Reading a nanobody interface on a DUF86 domain protein, one substitution at a time

The target is a bacterial protein containing a DUF86 domain, a domain of unknown function. The binder is a nanobody (VHH) of 117 residues. Every structure here is computed rather than measured, and each reported effect rests on how a structure prediction model rates the interface, so whether any of these designs really binds is unknown.

Target sequence: MKDRYIFIAAALESIELIQSYIEGYDLTGFLADRKTQDAVIRNLEIIGQALKDFGIETLLAEQPNMPWREIAGMRNVLAHEYLGVDSVMVWETVQTHLDTLQQALETIMEQPNL

Starting nanobody sequence: EVQLVESGGGLVQPGGSLRLSCVGSGRINGIFEMGWYRQAPGQEPEFLARIDFLGFIDYADSVKGRFTISRDLAKSTVYLQMDYLKPEDTAVYYCNAVIGADGEEAWGQGTQVTVSS

In silico complex, binder last:
Amino acid sequence: MKDRYIFIAAALESIELIQSYIEGYDLTGFLADRKTQDAVIRNLEIIGQALKDFGIETLLAEQPNMPWREIAGMRNVLAHEYLGVDSVMVWETVQTHLDTLQQALETIMEQPNL
Amino acid sequence: EVQLVESGGGLVQPGGSLRLSCVGSGRINGIFEMGWYRQAPGQEPEFLARIDFLGFIDYADSVKGRFTISRDLAKSTVYLQMDYLKPEDTAVYYCNAVIGADGEEAWGQGTQVTVSS
């Protein structure tokens, strides 16, 4: 039980990294910086895998209003194998949802039975 | 270019239910979110519900608990289940899609919902 919460901590660390990488950026700056784009996408993939390793069904039981399956697979939606990465959608995802995801994960880490 | 077609409107008695459908076609790969609005004659458009490509959902307070948005990604379709309908829900209901970060929007033609005895 205790060991699987390392996956929530890993997801939170990757969220913090993304926030750091894009600090001070606007969309124009983000679109011009492929290195930062790649770093953000890699961390979104790490988040998705960490959520899967923690257990999607447990996440749904704890926070049923969050689209955990879709969040866990978001890298595959944002990075198309033959069309490449949709950097605009990556930016919108991070700006719109990352804080909500962070708060949901922090709540899970604060569960009394840790 | 994204085209949206609503269906499922009609006449219903107070307390009744309707399910609206909105089918997207065209260049649907860039759709960031889809949603529902309504407009009664002489009124400003009112936001009702939206669901984005990751499945995050938001409702207006006026319909929370009575209306439910859902989607079928395989059919590029979004639905609005409307329960416990009131005469105040009478309006033209519009489907909307937001495409990419540019904020480009597509709108359907609308479907009439009339709640009357």

Residues are numbered sequentially along each chain as shown, so nanobody numbers may differ from the standard antibody schemes. The site on the target is mostly helical. One stretch offers Glu70, Ile71, Met74, Val77 and Leu78, and another offers Val88, Met89, Glu92, Thr93, Thr96 and His97. Loop residues Met66, Pro67, His80 and Asp86 lie around them. It is a greasy surface with a few polar and charged handles, notably the acidic Glu70 and Glu92. The starting nanobody is the first incumbent, and the model does not place it on the target with any confidence, so its own contacts can't be read reliably.

1. The first variant carries p.Asp52Ser, in CDR2 of the nanobody. This swaps an acidic side chain for a small, neutral hydroxyl. With no trustworthy pose for the incumbent, nothing certain can be said about what Asp52 touches. The result is a predicted loss, and the incumbent stays. Ser52 has no dependable pose either, so the contacts offer no explanation.

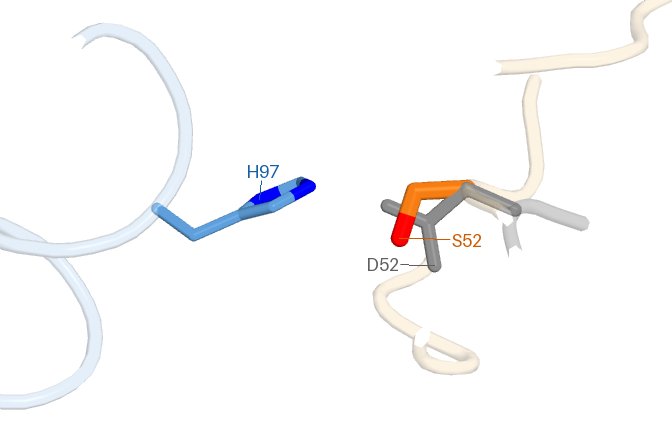
Close-up of p.Asp52Ser near target His97, with the old side chain in gray, the new one in orange and the target in blue. Throughout, dashed lines are the polar contacts of just the one model drawn; the text follows the consensus of the predictions, so the two can differ.

2. The same position now takes p.Asp52Leu, which replaces the charge with a purely hydrophobic side chain. The comparison is again with the starting nanobody, where the contacts of Asp52 are unresolved. Computed binding goes down, and the substitution is not kept. The placement of Leu52 is just as uncertain. Leucine cannot hydrogen-bond through its side chain, which may matter here, but the model shows no contact to prove it.

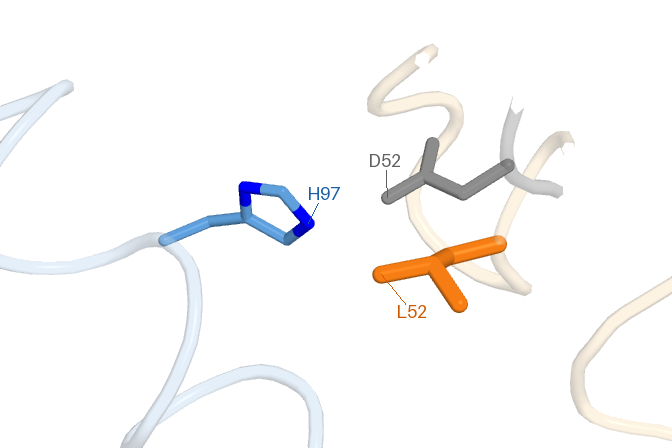
Close-up of p.Asp52Leu near target His97.

3. The next variant moves to CDR3 with p.Val98Arg, trading a compact hydrophobic residue for a long, positively charged one. What Val98 touches is also unclear in the starting pose. Here there is a predicted gain, and the variant becomes the new incumbent. Arg98 forms a salt bridge with the target's Glu92. Opposite charges attract, so this pairing is a likely reason for the improvement.

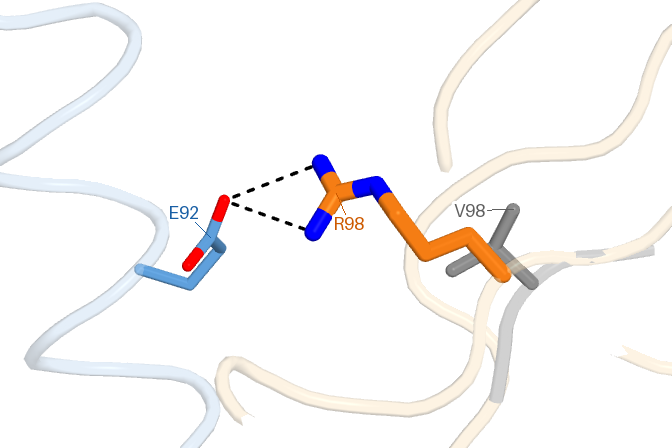
Close-up of p.Val98Arg near target Glu92.

4. In CDR1, p.Phe32Tyr adds one hydroxyl to an aromatic ring. In the incumbent, Phe32 lies against Met89, Glu92 and Thr96 of the target. Computed binding goes down, and Phe32 stays. Tyr32 keeps only Met89. Elsewhere, Ala101 of the nanobody picks up Val88, but Asn29 loses His80 and the salt bridge from Arg98 to Glu92 disappears. Losing that charge pairing probably contributes to the drop, though the contacts don't show why a single hydroxyl would disturb so much.

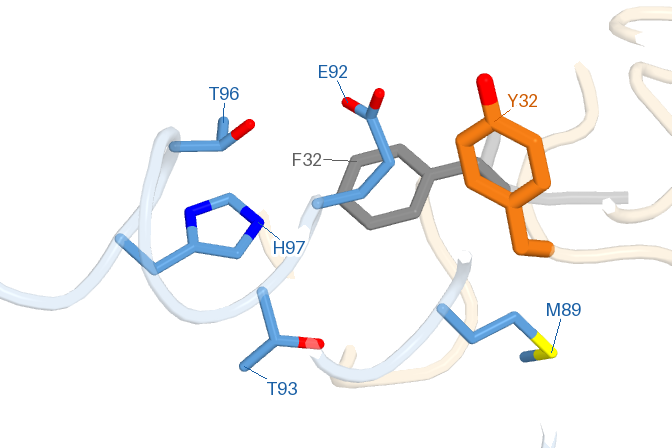
Close-up of p.Phe32Tyr near target Met89, Glu92, Thr93, Thr96 and His97.

5. Back in CDR2, p.Asp52Glu keeps the negative charge and lengthens the side chain by one carbon. With Arg98 in the incumbent, the role of Asp52 is now visible: it hydrogen-bonds to His97 on the target. The variant brings a large predicted loss and is dropped. The model no longer places Glu52 with confidence. Charge is conserved, so the extra length is the likelier problem, perhaps because it doesn't suit the space beside His97.

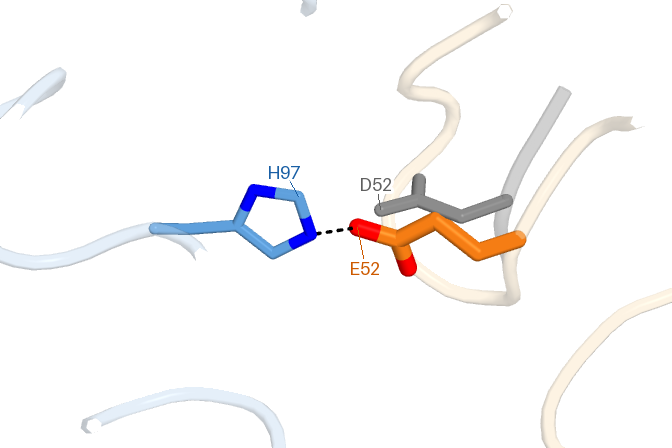
Close-up of p.Asp52Glu near target His97.

6. One position along, p.Phe53Tyr again gives a ring a hydroxyl. Phe53 rests on Val77, Leu78 and Met89, a hydrophobic part of the target. This time computed binding goes up, and Tyr53 enters the incumbent. It still covers Val77 and Met89 and gains a hydrogen bond to Thr93, while its contact with Leu78 and that of Asn29 with His80 are lost. The likely benefit is that tyrosine combines a greasy ring with a polar group that Thr93 can satisfy.

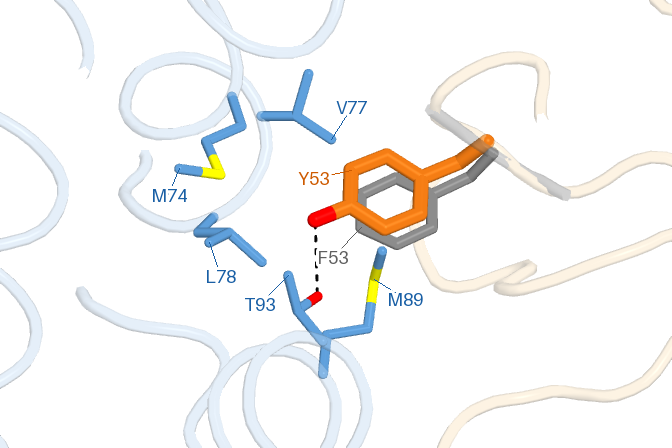
Close-up of p.Phe53Tyr near target Met74, Val77, Leu78, Met89 and Thr93.

7. The next variant has p.Tyr53Lys, replacing the ring with a flexible, positively charged chain. Tyr53 in the incumbent touches Val77 and Met89 and hydrogen-bonds to Thr93. The outcome is a large predicted loss, so Tyr53 remains. Lys53 still reaches Val77 and Met89 but has no hydrogen bond to Thr93, and nanobody Ala101 loses its contact with Glu92. A charged amine is probably a poor match for so hydrophobic a patch.

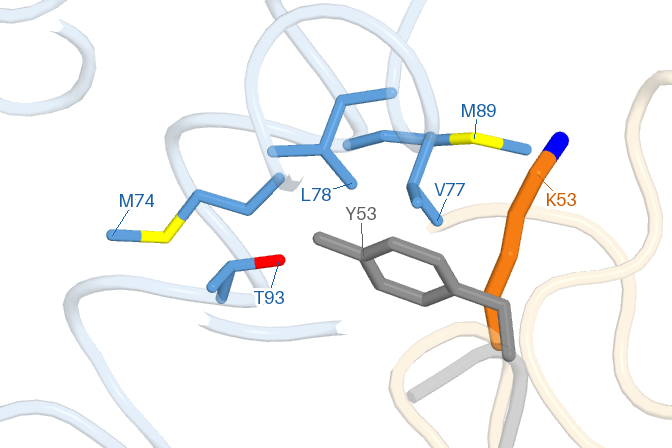
Close-up of p.Tyr53Lys near target Met74, Val77, Leu78, Met89 and Thr93.

8. Another option at the same place is p.Tyr53Trp, which keeps an aromatic side chain but makes it larger. The starting point is unchanged: Tyr53 on Val77 and Met89, with its hydrogen bond to Thr93. Computed binding falls sharply, and the incumbent holds. Yet Trp53 touches more of the target, namely Met74, Val77, Leu78, Met89 and Thr93, and keeps a hydrogen bond to Thr93. The contact list therefore doesn't explain the loss. Excess bulk is a possible cause, but no more than that.

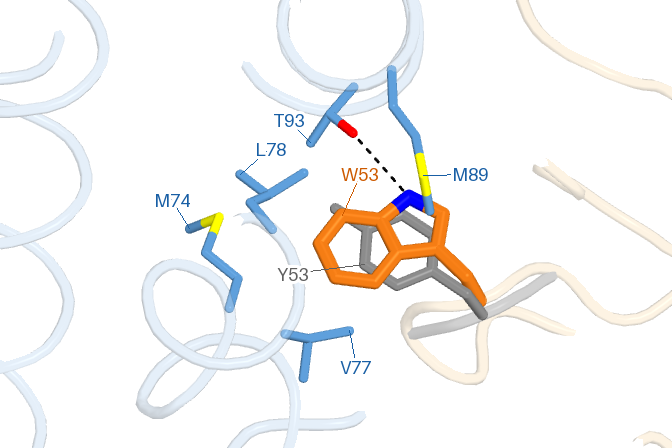
Close-up of p.Tyr53Trp near target Met74, Val77, Leu78, Met89 and Thr93.

9. Next door, p.Leu54Gly removes a whole side chain from CDR2. Leu54 sits against Glu70 and Met74 of the target. Without it there is a large predicted loss, and the substitution is rejected. The model no longer offers a dependable placement for residue 54. Glycine has no side chain with which to cover Met74, and the missing hydrophobic contact is a plausible reason.

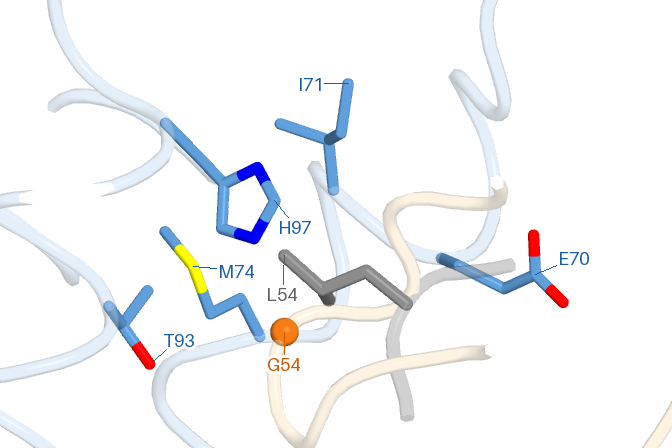
Close-up of p.Leu54Gly near target Glu70, Ile71, Met74, Thr93 and His97.

10. Two CDR3 substitutions arrive together, p.Gly100Ala and p.Ala101Gly, in effect moving a methyl group back by one residue. In the incumbent, Gly100 only grazes Val88, while Ala101 rests on Glu92. The pair gives a predicted gain and is carried forward. Ala100 now lies against Met89 and Glu92, and the backbone of Gly101 hydrogen-bonds to Glu92. Both changes could plausibly help, but this variant cannot divide the credit between them.

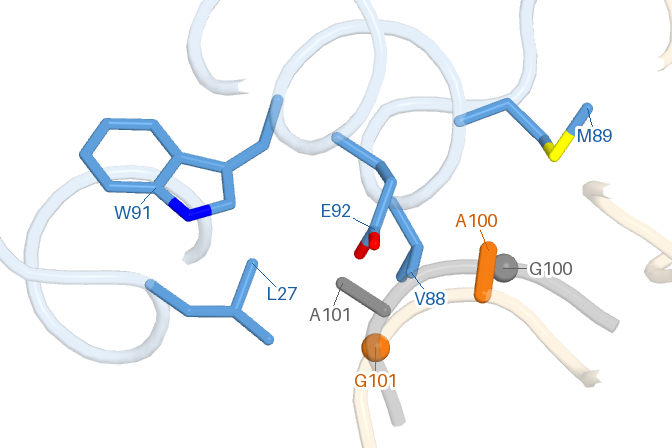
Close-up of p.Gly100Ala and p.Ala101Gly near target Leu27, Val88, Met89, Trp91 and Glu92.

11. Another pair follows: p.Gly30Ser in CDR1 with p.Asp52Ser in CDR2. Gly30 has only a marginal contact with Met89, whereas Asp52 hydrogen-bonds to His97. Together they leave computed binding about where it was, and the incumbent is retained. Ser52 keeps the hydrogen bond and also rests on His97, while Ser30 has no steady contact. Phe32 gains His97 and Leu54 gains Val77 and Thr93, but Tyr53 loses its packing on Thr93 and Ala100 loses Met89. These gains and losses may roughly cancel.

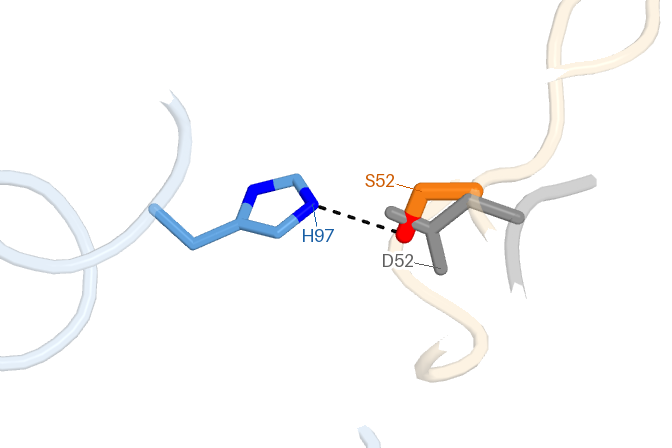
Close-up of p.Asp52Ser, from the variant that also carries p.Gly30Ser, near target His97.

12. Now p.Gly30Ser is made alone, adding a small polar side chain where Gly30 makes only that marginal contact with Met89. The prediction is essentially unchanged, and the glycine stays. Ser30 touches Met89 just as faintly, and Tyr53 loses its packing on Thr93. A residue at the fringe of the interface has little to gain or lose, which fits the flat result.

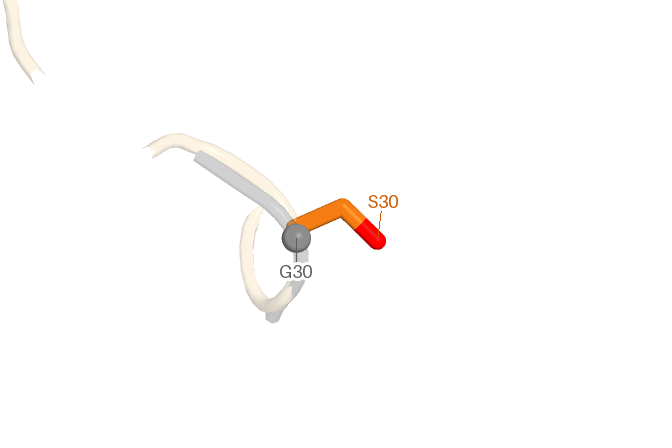
Close-up of p.Gly30Ser, with no target residue close enough to be drawn.

13. The other half of the pair, p.Asp52Ser, is also made alone. As before, Asp52 offers a hydrogen bond to His97. There is no meaningful change in the prediction, so Asp52 is kept. Ser52 holds that hydrogen bond and adds packing on His97. Phe32 gains His97 and Leu54 gains Val77 and Thr93, but Tyr53 loses Leu78 and all contact with Thr93. Serine and aspartate are both short and polar, which probably lets either one serve His97 in this background.

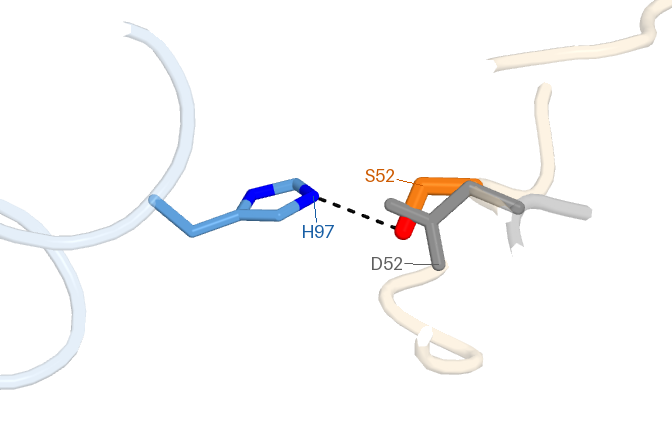
Close-up of p.Asp52Ser, made alone, near target His97.

14. In CDR3, p.Ala100Gly takes away the methyl group at position 100 while leaving Gly101 in place. Ala100 rests on Met89 and Glu92. Computed binding goes down, and Ala100 stays. Gly100 has only slight contact with Val88 and Glu92, and Phe32 no longer touches Met89. The lost methyl contact is a likely reason, and this variant shows that alanine at 100 matters when glycine follows it.

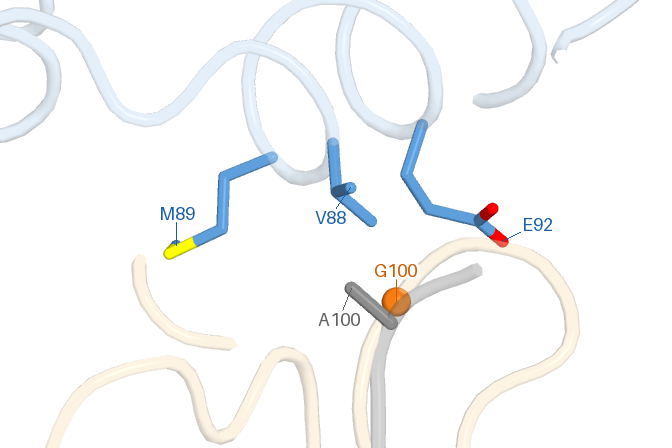
Close-up of p.Ala100Gly near target Val88, Met89 and Glu92.

15. Near the end of CDR2, p.Asp58Thr exchanges an acidic side chain for a neutral, polar one. Asp58 has no steady contact with the target. The prediction barely moves, and the incumbent is left as it was. Thr58 makes no steady contact either, so a flat result is what one would expect from a position outside the interface.

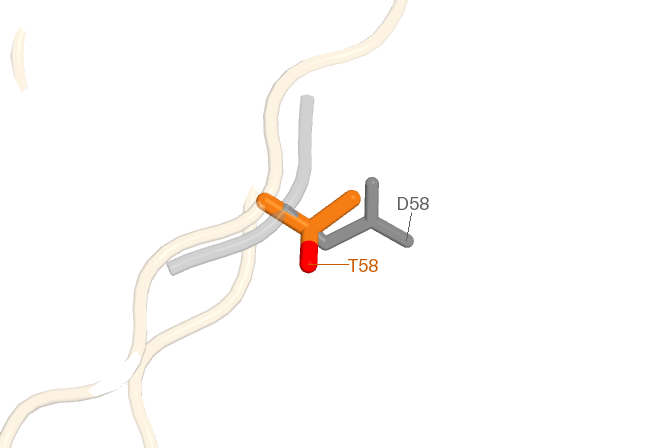
Close-up of p.Asp58Thr, with no target residue close enough to be drawn.

16. Position 54 is revisited with p.Leu54Lys, which puts a long, positively charged chain where Leu54 covers Glu70 and Met74. The result is a large predicted loss, and leucine remains. No reliable pose survives for Lys54. An acidic neighbor such as Glu70 might seem to welcome a lysine, but any such attraction evidently doesn't make up for the leucine in the model. Placing a charge beside hydrophobic Met74 is a probable cost.

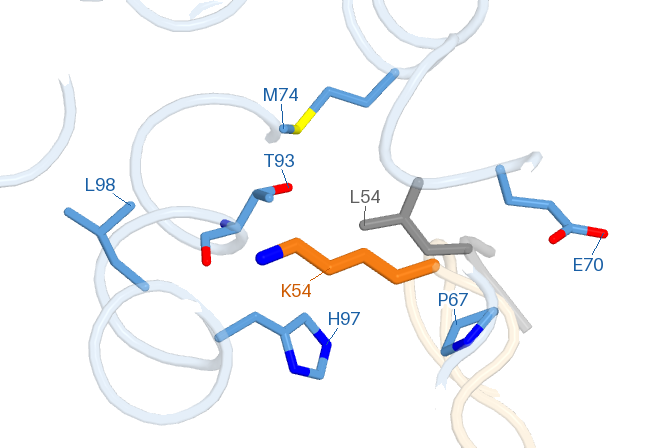
Close-up of p.Leu54Lys, laid onto the earlier design's pose, near target Pro67, Glu70, Met74, Thr93, His97 and Leu98.

17. The last variant has p.Phe32Trp, which enlarges the CDR1 aromatic. Phe32 now lies against Met89, Glu92, Thr93 and Thr96. Computed binding is about the same, and Phe32 is retained. Trp32 keeps all four contacts and adds His97, while Ala100 loses Glu92. The larger ring seems to be accommodated, with the gain and the loss perhaps offsetting each other.

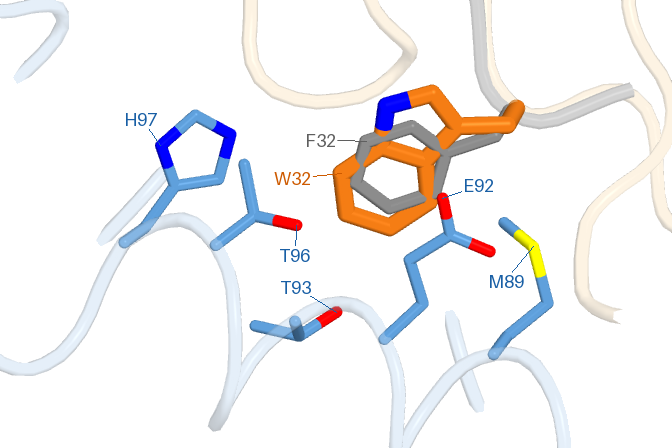
Close-up of p.Phe32Trp near target Met89, Glu92, Thr93, Thr96 and His97.

The overall best is the incumbent left standing, which carries p.Phe53Tyr, p.Val98Arg, p.Gly100Ala and p.Ala101Gly relative to the start. Its sequence: EVQLVESGGGLVQPGGSLRLSCVGSGRINGIFEMGWYRQAPGQEPEFLARIDYLGFIDYADSVKGRFTISRDLAKSTVYLQMDYLKPEDTAVYYCNARIAGDGEEAWGQGTQVTVSS

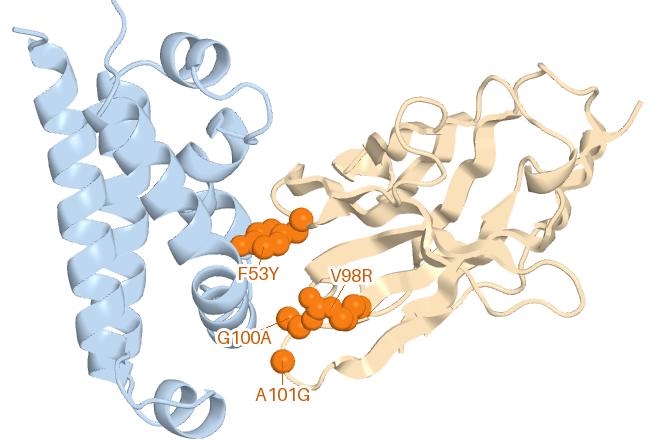
The whole final complex, with the target in pale blue, the nanobody in pale orange and the side chains that differ from the start as orange spheres.

This design shows a large predicted gain over the starting nanobody, with moderate confidence in its modelled interface.

What does this target want from a binder? The predictions favor a mostly hydrophobic CDR2 surface with a few well-placed polar contacts. Position 53 does best with tyrosine, which covers Val77, Leu78 and Met89 and hydrogen-bonds to Thr93; phenylalanine is weaker in the model, and lysine and tryptophan are much worse. Position 54 wants leucine against Glu70 and Met74, and neither glycine nor lysine replaces it. Position 52 favors a short polar side chain that can reach His97. Aspartate and serine come out level in the later background, although serine ranks below aspartate in the starting one, and both leucine and the longer glutamate are disfavored.

At position 32, phenylalanine or tryptophan suits the surface around Met89 and Thr96, while tyrosine is predicted to be weaker. In CDR3, arginine at 98 answers the negative charge of Glu92, and alanine at 100 is preferred to glycine. Glycine at 101 arrives together with Ala100, so its own value remains open. Asn29, against His80, and Phe56, against Met66, Pro67, Ile71 and His97, also contribute contacts to the final model, but neither is varied, so their importance is untested. Positions 30 and 58 tolerate the changes tried and offer little leverage. The main things to avoid are a lysine pointed at the hydrophobic patch, the loss of the side chain at 54, and the assumption that a bigger residue with more contacts must be better.